Researcher: How does a binder grip a site made mostly of loops, where charged and polar groups interrupt small hydrophobic patches? The target is a pentapeptide repeat-containing protein from Chloroflexota.

Target sequence: MGDAEGGILPSLQKIDLTKSAKYSIDDWHKSHPSERLNLSGKDLSGLDLSGWDFTRAIFDGSDLSQCKLVGTIFSEASLKRTNLTGAVMTQAILHRANCSDATIVDVKLDGANMYRCILKGADISGTTFKAAHVLKVMWPEISNSGDLRGRGVISPIIDL

Starting minibinder, 77 residues: DRRNRINVDPDDTPDDLLYHLRFLFRSLALFGRDDARAIVRRAYEKLKARGRVDFGFEPIEPENYSEEERREFRAQL

Predicted starting complex, target first:
């Protein structure tokens, strides 16, 4: 009987992503605790998805450019090859998110929790990480400590 | 609430846990409610005065956060 909930994925493109749609996604998580919400290849550009819970969702190849993603939860989500150009991701949660080969150009990730986030092959041009949690991030090849400090990344913290 | 800023993994080392705590301190100091921010800052100042805590290599270099920047971060919530 979960077939009806599986239909959420095809219809999300046509749903006004209001608060009522947010509740539908929350209900999906409850009904399908072992399944991942599949939003791959979707054009979601320009939407305000702030505070939405996309834990373990699949956005591979999706367009999230110019989205407002303040406090949005992407824990363990797949964002491979996702276009995030110009998104506002302040305080987003990207714990263990896979952003391999994503376009993260001109993104605000200030205050984001990026613990163990994978950024291999990602384009992070123009993106800031002021006060972000970046412990154990897998950075793209161009990154080094000097370049990342200019984007707000800080060195390991000494004792409390 | 899954929007809590800290995710702790079972294999975290003591140094990892200290990093999580500093992230929590910065997040609360920058983005928390005014009463929570005041409490966190007072506790930090007392611990720092006793030599228990030091931001050391915590540069808000090159980016110091102005009050305007902090308000902007909160307003985006």
């Amino acid at each position: 009987m979960g077939d009806a909930e599986g239909g959420i994925l095809p219809s999300l493109q046509k749903i006004d992503l209001t608060k009522s749609a947010k509740y539908s996604i929350d209900d999906w998580h409850k009904s399908h605790p072992s399944e991942r919400l599949n939003l791959s290849g979707k054009d979601l550009s320009g939407l305000d998805l702030s505070g939405w819970d996309f834990t373990r969702a699949i956005f591979d190849g999706s367009d999230l450019s110019q989205c407002k993603l303040v406090g949005t939860i992407f824990s363990e989500a797949s964002l491979k090859r996702t276009n995030l150009t110009g998104a506002v991701m302040t305080q987003a949660i990207l714990h263990r998110a896979n952003c391999s080969d994503a376009t993260i150009v001109d993104v605000k990730l200030d205050g984001a929790n990026m613990y163990r986030c994978i950024l291999k092959g990602a384009d992070i041009s123009g993106t800031t990480f002021k006060a972000a949690h970046v412990l154990k991030v897998m950075w793209p090849e161009i990154s080094n400590s000097g370049d990342l400090r200019g984007r707000g990344v800080i060195s390991p913290i000494i004792d409390l | 609430d899954r929007r809590n800023r800290i995710n702790v993994d079972p294999d975290d080392t003591p140094d990892d846990l200290l990093y999580h705590l500093r992230f929590l301190f910065r997040s609360l100091a920058l983005f928390g409610r005014d009463d929570a921010r005041a409490i966190v800052r007072r506790a930090y100042e007392k611990l720092k005065a006793r030599g228990r805590v030091d931001f050391g290599f915590e540069p808000i270099e090159p980016e110091n956060y102005s009050e305007e920047e902090r308000r902007e971060f909160r307003a985006q919530l």

Modeller: Every structure and change in binding here is computed, and none is measured. Each candidate makes two swaps in the current lead, initially the starting design. Swapped residues are always the binder's, and the partners they touch are the target's.

Researcher: R5 hydrogen-bonds to target Q91 and N113, while F23, in the first helix, rests against N113, A132 and H133. Does R5A with F23V enhance binding?

Modeller: No, it reduces predicted binding. No reliable pose emerges. Both side chains shrink, probably covering less of the target.

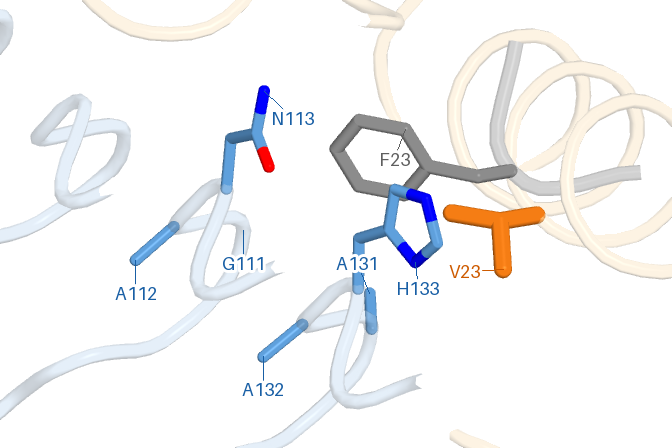
F23V near target N113, A132 and H133, with the old side chain gray, the new one orange and target residues blue. These views use one predicted model apiece and draw its polar contacts as dashes; the text counts only contacts that most of the models share.

Researcher: R22L with F23I changes that same ring and its neighbor, which touches target L160. Does this candidate bind less well?

Modeller: Yes, less well in the prediction. Its placement is uncertain, but both candidates suggest that branched aliphatic groups replace the flat ring poorly.

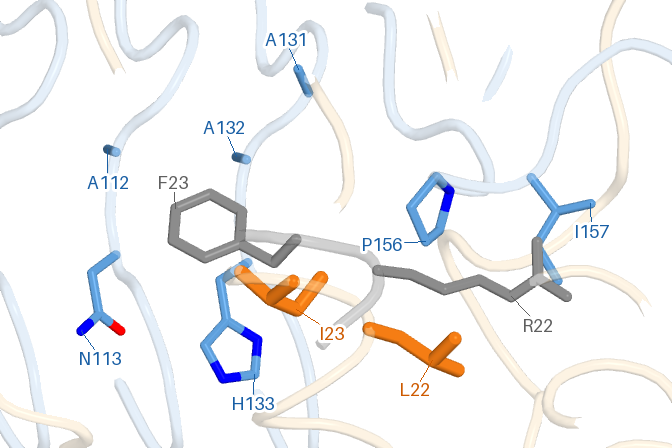
F23I and R22L near target N113, H133 and I157.

Researcher: In the first helix, D16 touches target L135 and pairs with K136. Y19 lies against H133 and L135 and hydrogen-bonds to the V134 backbone. What's the verdict on D16E with Y19A?

Modeller: Favorable: much stronger predicted binding, making this the current lead. E16 keeps both partners, while A19 only grazes the surface. The binder shifts, its R26 and S27 gaining hydrogen bonds to the target's A131 backbone and Q91. Removing the bulky tyrosine may let the helix settle better, though neither swap is isolated.

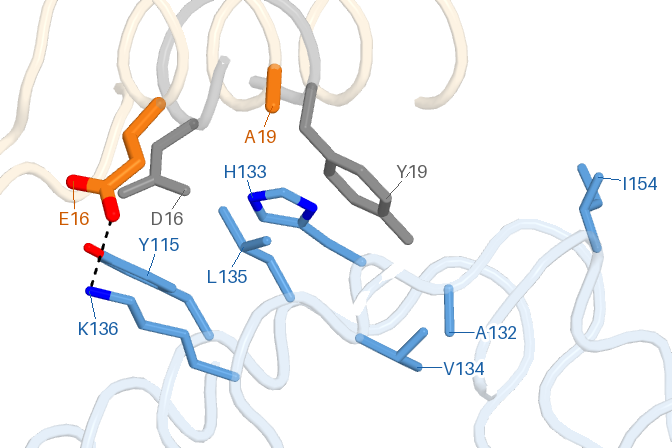
Y19A and D16E near target H133, L135 and K136.

Researcher: Loop residue R3 now touches target G71 and hydrogen-bonds to Q91. Does R3Y, with A19H at that lightly engaged alanine, gain or lose affinity?

Modeller: It loses a great deal of predicted affinity. Y3 finds no lasting partner, H19 meets target L135 and P156, and the pose moves. Restoring bulk at 19 may undo the earlier fit.

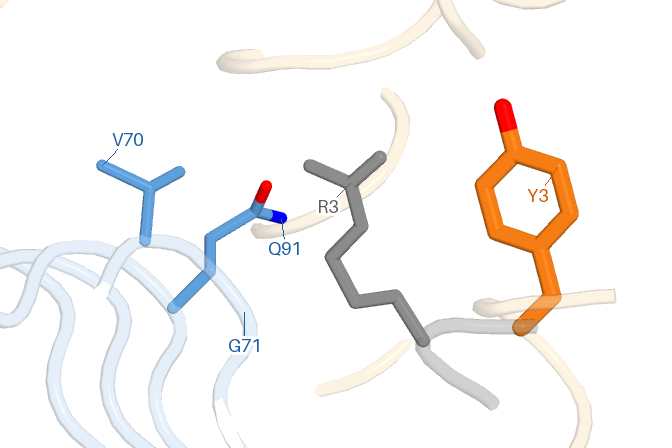
R3Y near target V70, G71 and Q91.

Researcher: E16 contacts target L135 and K136, and F31, in the same helix, covers T90, Q91 and G111. How would E16W with F31M change the interaction?

Modeller: It would be expected to weaken it greatly. Without a dependable pose, I can only suspect tryptophan's bulk or the missing ring at 31.

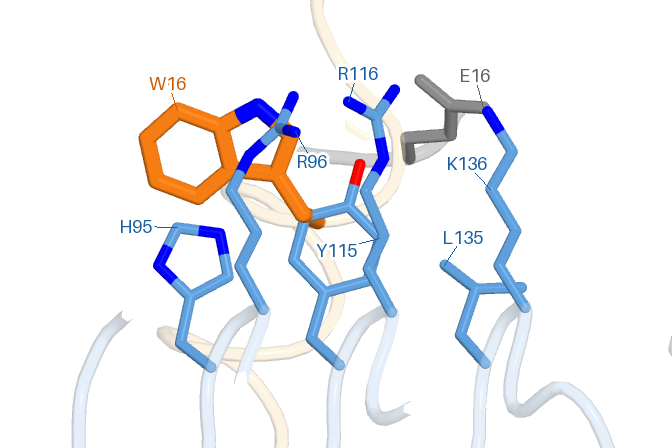
E16W, laid onto the earlier pose, near target Y115, L135 and K136.

Researcher: Loop residue D9 hydrogen-bonds to target H95 and forms salt bridges with R96 and R116. Helical H20 touches Y115 and bonds to H133. Does D9L with H20W enhance binding?

Modeller: No, it sharply reduces modelled binding, and the pose is unresolved. Leucine cannot pair with arginines, and tryptophan may not fit histidine's place.

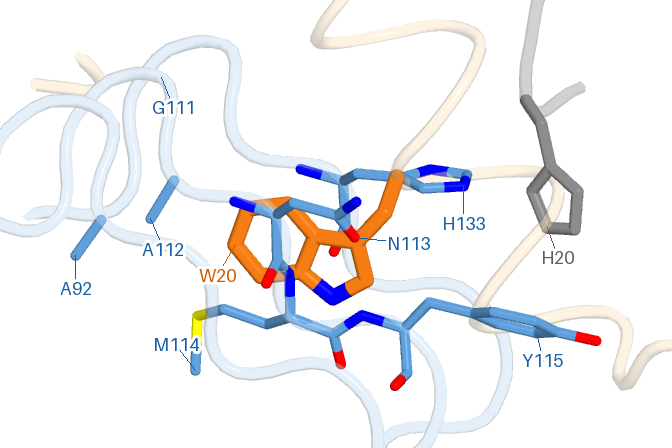
H20W, laid onto the earlier pose, near target N113, Y115 and H133.

Researcher: R3L with D9Y replaces the partners of target Q91 and those two arginines. Does it bind less well?

Modeller: Yes, far less well, as predicted here. L3 disengages. Y9 hydrogen-bonds to target R96 and lies against Y115 and R116, but a neutral ring probably cannot make up for the salt bridges.

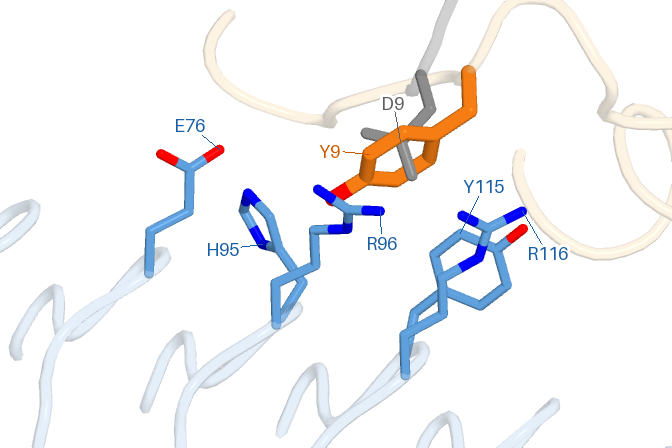
D9Y near target H95, R96, Y115 and R116.

Researcher: F23 sits over target G111 to N113, A132 and H133, and nearby R26 bonds to the A131 and A132 backbone. What's the verdict on F23Y with R26M?

Modeller: Unfavorable: weaker computed binding. In a shifted pose, Y23 adds hydrogen bonds to the target backbone at G111 and N113, while M26 merely brushes A131. The new bonds may not repay the loss of arginine's and the cost of taking a hydroxyl out of water.

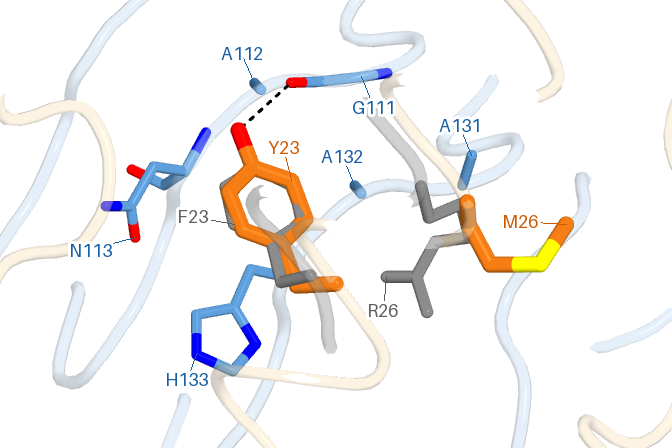
F23Y and R26M near target G111, N113 and A131.

Researcher: F31 covers target T90, Q91 and G111, and terminal L77 bonds through its backbone to K68. Does F31Y with L77M gain or lose affinity?

Modeller: It loses much of its predicted affinity. Y31 keeps target T90 and Q91 but leaves G111, and M77 has no stable contact. The added hydroxyl may fit this patch poorly.

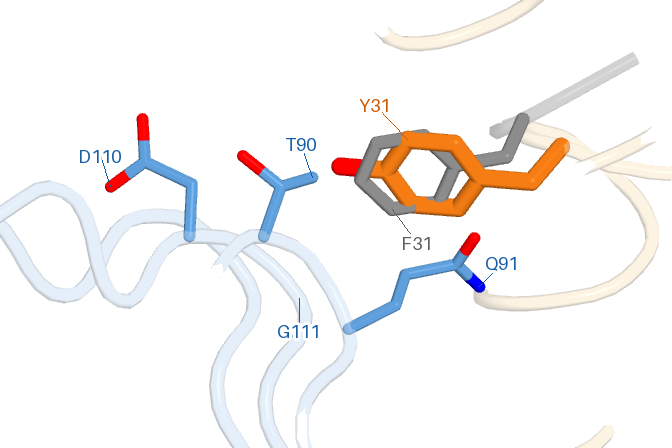
F31Y near target T90, Q91 and G111.

Researcher: F73, in the third helix, leans on target D110 and K130. How would F73Y, with L77I at that terminus, change the interaction?

Modeller: It would weaken it greatly, by prediction. Y73 retains only target K130, and I77 holds nothing steadily. Distant binder residues N7 and R26 also lose hydrogen bonds, so the effect may spread across the interface.

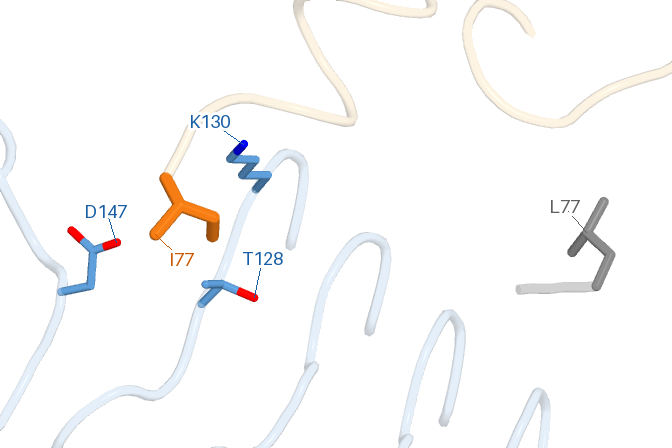
L77I, with the old binder laid onto the new pose, near target T128, K130 and D147.

Researcher: Loop residue R2 pairs with target D53 and touches I73. Does R2T, with F31Y at the T90 patch, enhance binding?

Modeller: No, predicted binding falls steeply, with no trustworthy pose. F31Y is again suspect, though it never appears alone.

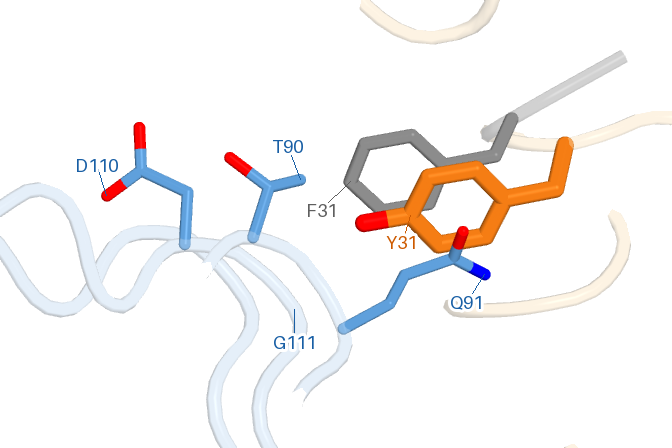
F31Y beside target T90, Q91, D110 and G111.

Researcher: R2L with D11G replaces the loop residues paired with target D53 and R116. Does it bind less well?

Modeller: Yes, it is expected to bind less well. Neither new residue keeps a partner. Lost charge pairing could explain this, as could a loop loosened by glycine.

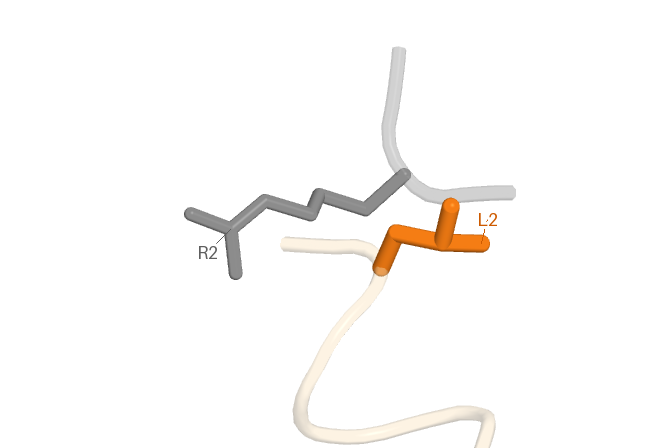
R2L, with the old binder laid onto the new pose and no target residue close enough to draw.

Researcher: Loop residue N7 touches target H95 and hydrogen-bonds to N113, while E16 pairs with K136. What's the verdict on N7D with E16K?

Modeller: Unfavorable: far weaker predicted binding. The arrangement is uncertain, but K16 plausibly repels target K136, and aspartate lacks asparagine's side-chain hydrogen-bond donor.

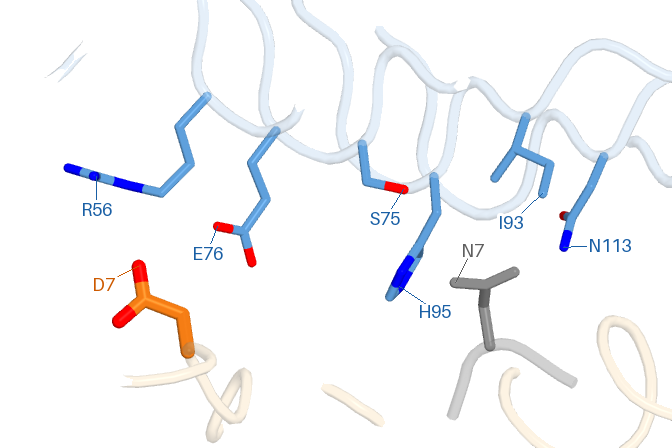
N7D, laid onto the earlier pose, near target I93, H95 and N113.

Researcher: In the third helix, E72 has no regular partner, while F73 meets target D110 and K130. Does E72K with F73L gain or lose affinity?

Modeller: It loses modelled affinity heavily. The binder moves, and L73 just skims target L160. Losing the ring may matter, although the charge reversal could act without direct contact.

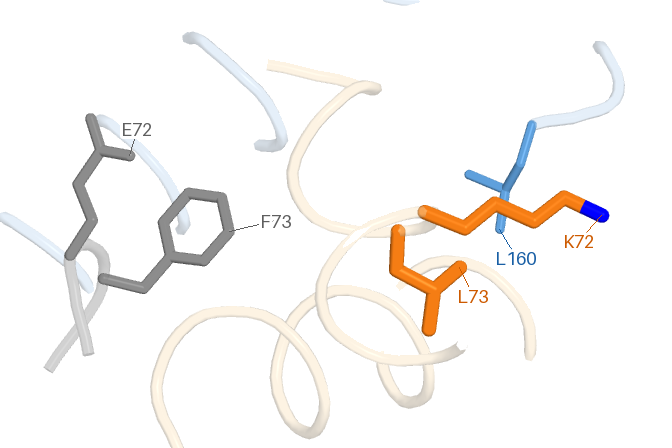
F73L and E72K, with the old binder laid onto the new pose, near target L160.

Researcher: Loop residue Y65 grazes target A131 and I154. How would Y65H, with F73T at that D110 contact, change the interaction?

Modeller: It would be expected to weaken it severely. Neither replacement stays engaged, and the pose shifts. Every candidate altering F73 fares poorly, suggesting that phenylalanine helps seat the binder.

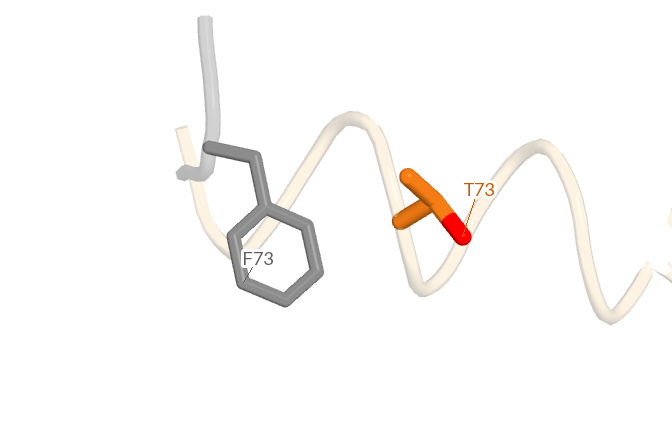
F73T, with the old binder laid onto the new pose and no target residue within drawing range.

Researcher: Loop residue D12 touches and hydrogen-bonds to target Y115, and helical S27 bonds to Q91. Does D12I with S27Y enhance binding?

Modeller: No, it greatly reduces computed binding, leaving no credible pose. Isoleucine's side chain cannot hydrogen-bond, and tyrosine may be too large at 27.

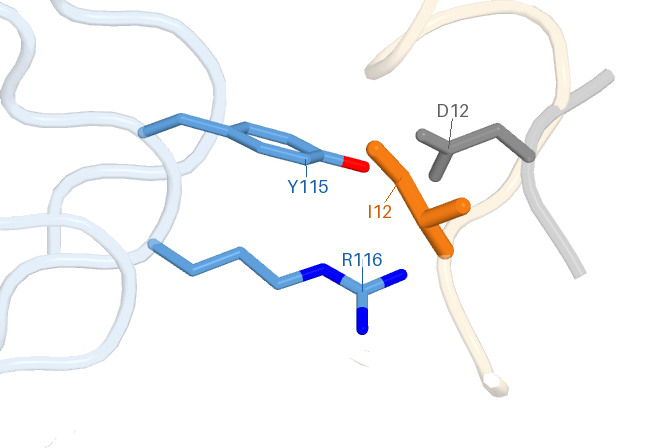
D12I, laid onto the earlier pose, near target Y115 and R116.

Researcher: E16 meets target L135 and K136, and S27 bonds to Q91. Does E16V with S27N bind less well?

Modeller: No, it is predicted to bind better, and becomes the current lead. V16 gives up the salt bridge and nestles against target Y115 and L135. N27 keeps the Q91 bond and adds one to the G111 backbone. Binder A19 also reaches target I158. Hydrophobic packing, the amide's longer reach, or both could be responsible.

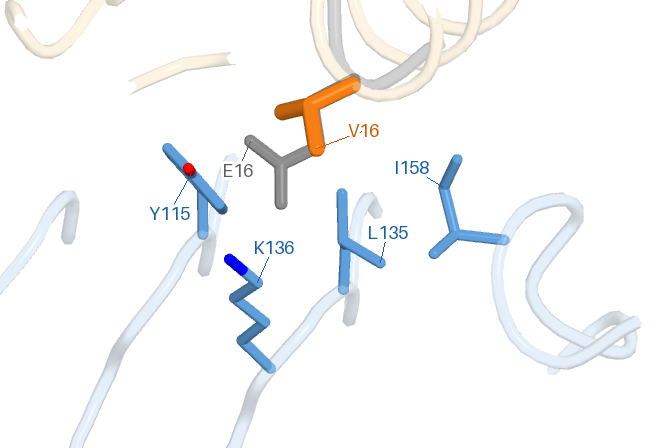
E16V near target Y115, L135, K136 and I158.

Researcher: R2 still contacts target D53 and I73, while R22 only brushes I157. What's the verdict on R2P with R22D?

Modeller: Unfavorable: much weaker predicted binding. The pose shifts, P2 scarcely reaches target I93, and D22 has no lasting contact. An acid at 22 might be repelled by target D159.

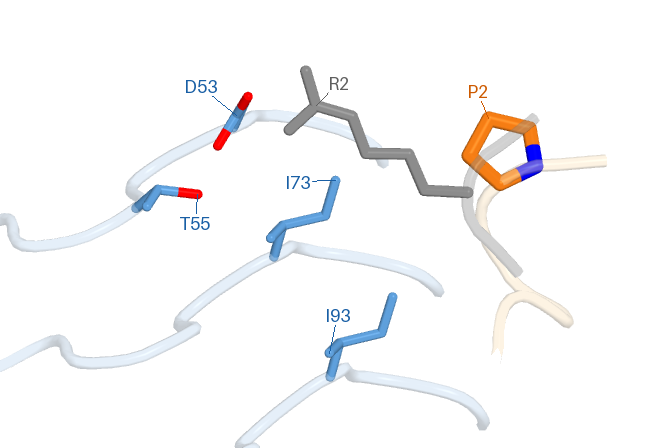
R2P near target D53, I73 and I93.

Researcher: Does R2P gain or lose affinity when paired instead with V16E, replacing the valine against target Y115 and L135?

Modeller: Neither; predicted affinity is about conserved, and the current lead stays. P2 rests on target I73, and E16 regains the K136 salt bridge. The D53 pairing thus looks dispensable here, casting suspicion on R22D in the previous candidate, unless V16E compensates.

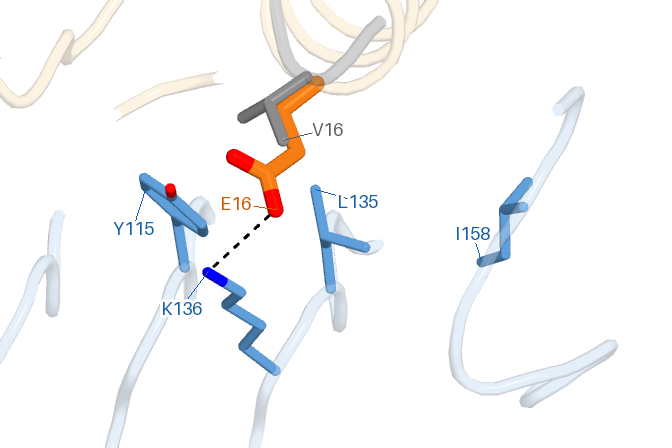
V16E near target Y115, L135 and K136.

Researcher: Which design is best overall?

Modeller: The one carrying D16V, Y19A and S27N relative to the start. Its predicted binding is far better, and its interface is modelled with confidence.

Final sequence: DRRNRINVDPDDTPDVLLAHLRFLFRNLALFGRDDARAIVRRAYEKLKARGRVDFGFEPIEPENYSEEERREFRAQL

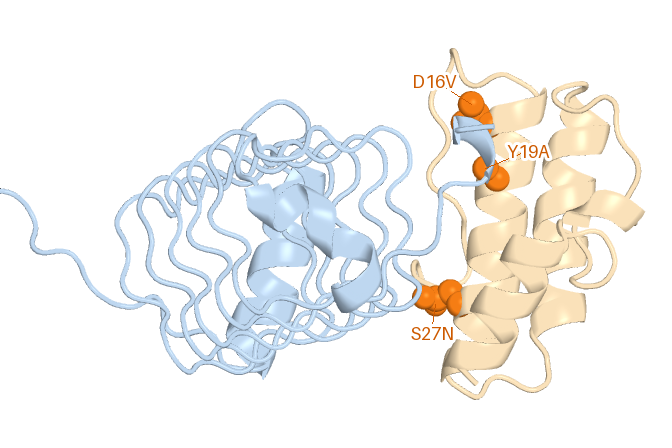
The final complex, with the target pale blue, the binder pale orange and the side chains changed by D16V, Y19A and S27N as orange spheres.

Researcher: What does this target want from a binder?

Modeller: The predictions favor an acidic loop, with binder D9 and D11 facing the target's R96 and R116 patch, D12 bonding to Y115, and neutral N7 bonding to N113. Along the binder's first helix, they favor valine or glutamate at 16, a small residue at 19, histidine at 20 against target Y115 and H133, and a compact hydrogen-bonding group at 27 beside target Q91. Phenylalanine is preferred at 23 and 31, on the loops around target G111, and at 73, though the final contacts don't explain that last preference.

Because the swaps come in pairs, each rule is an inference. The predictions argue against large rings at 16, 19 or 27, positive charge at 16, an acid at 22, stripping the loop's acids, and shrinking those phenylalanines or adding hydroxyls to them.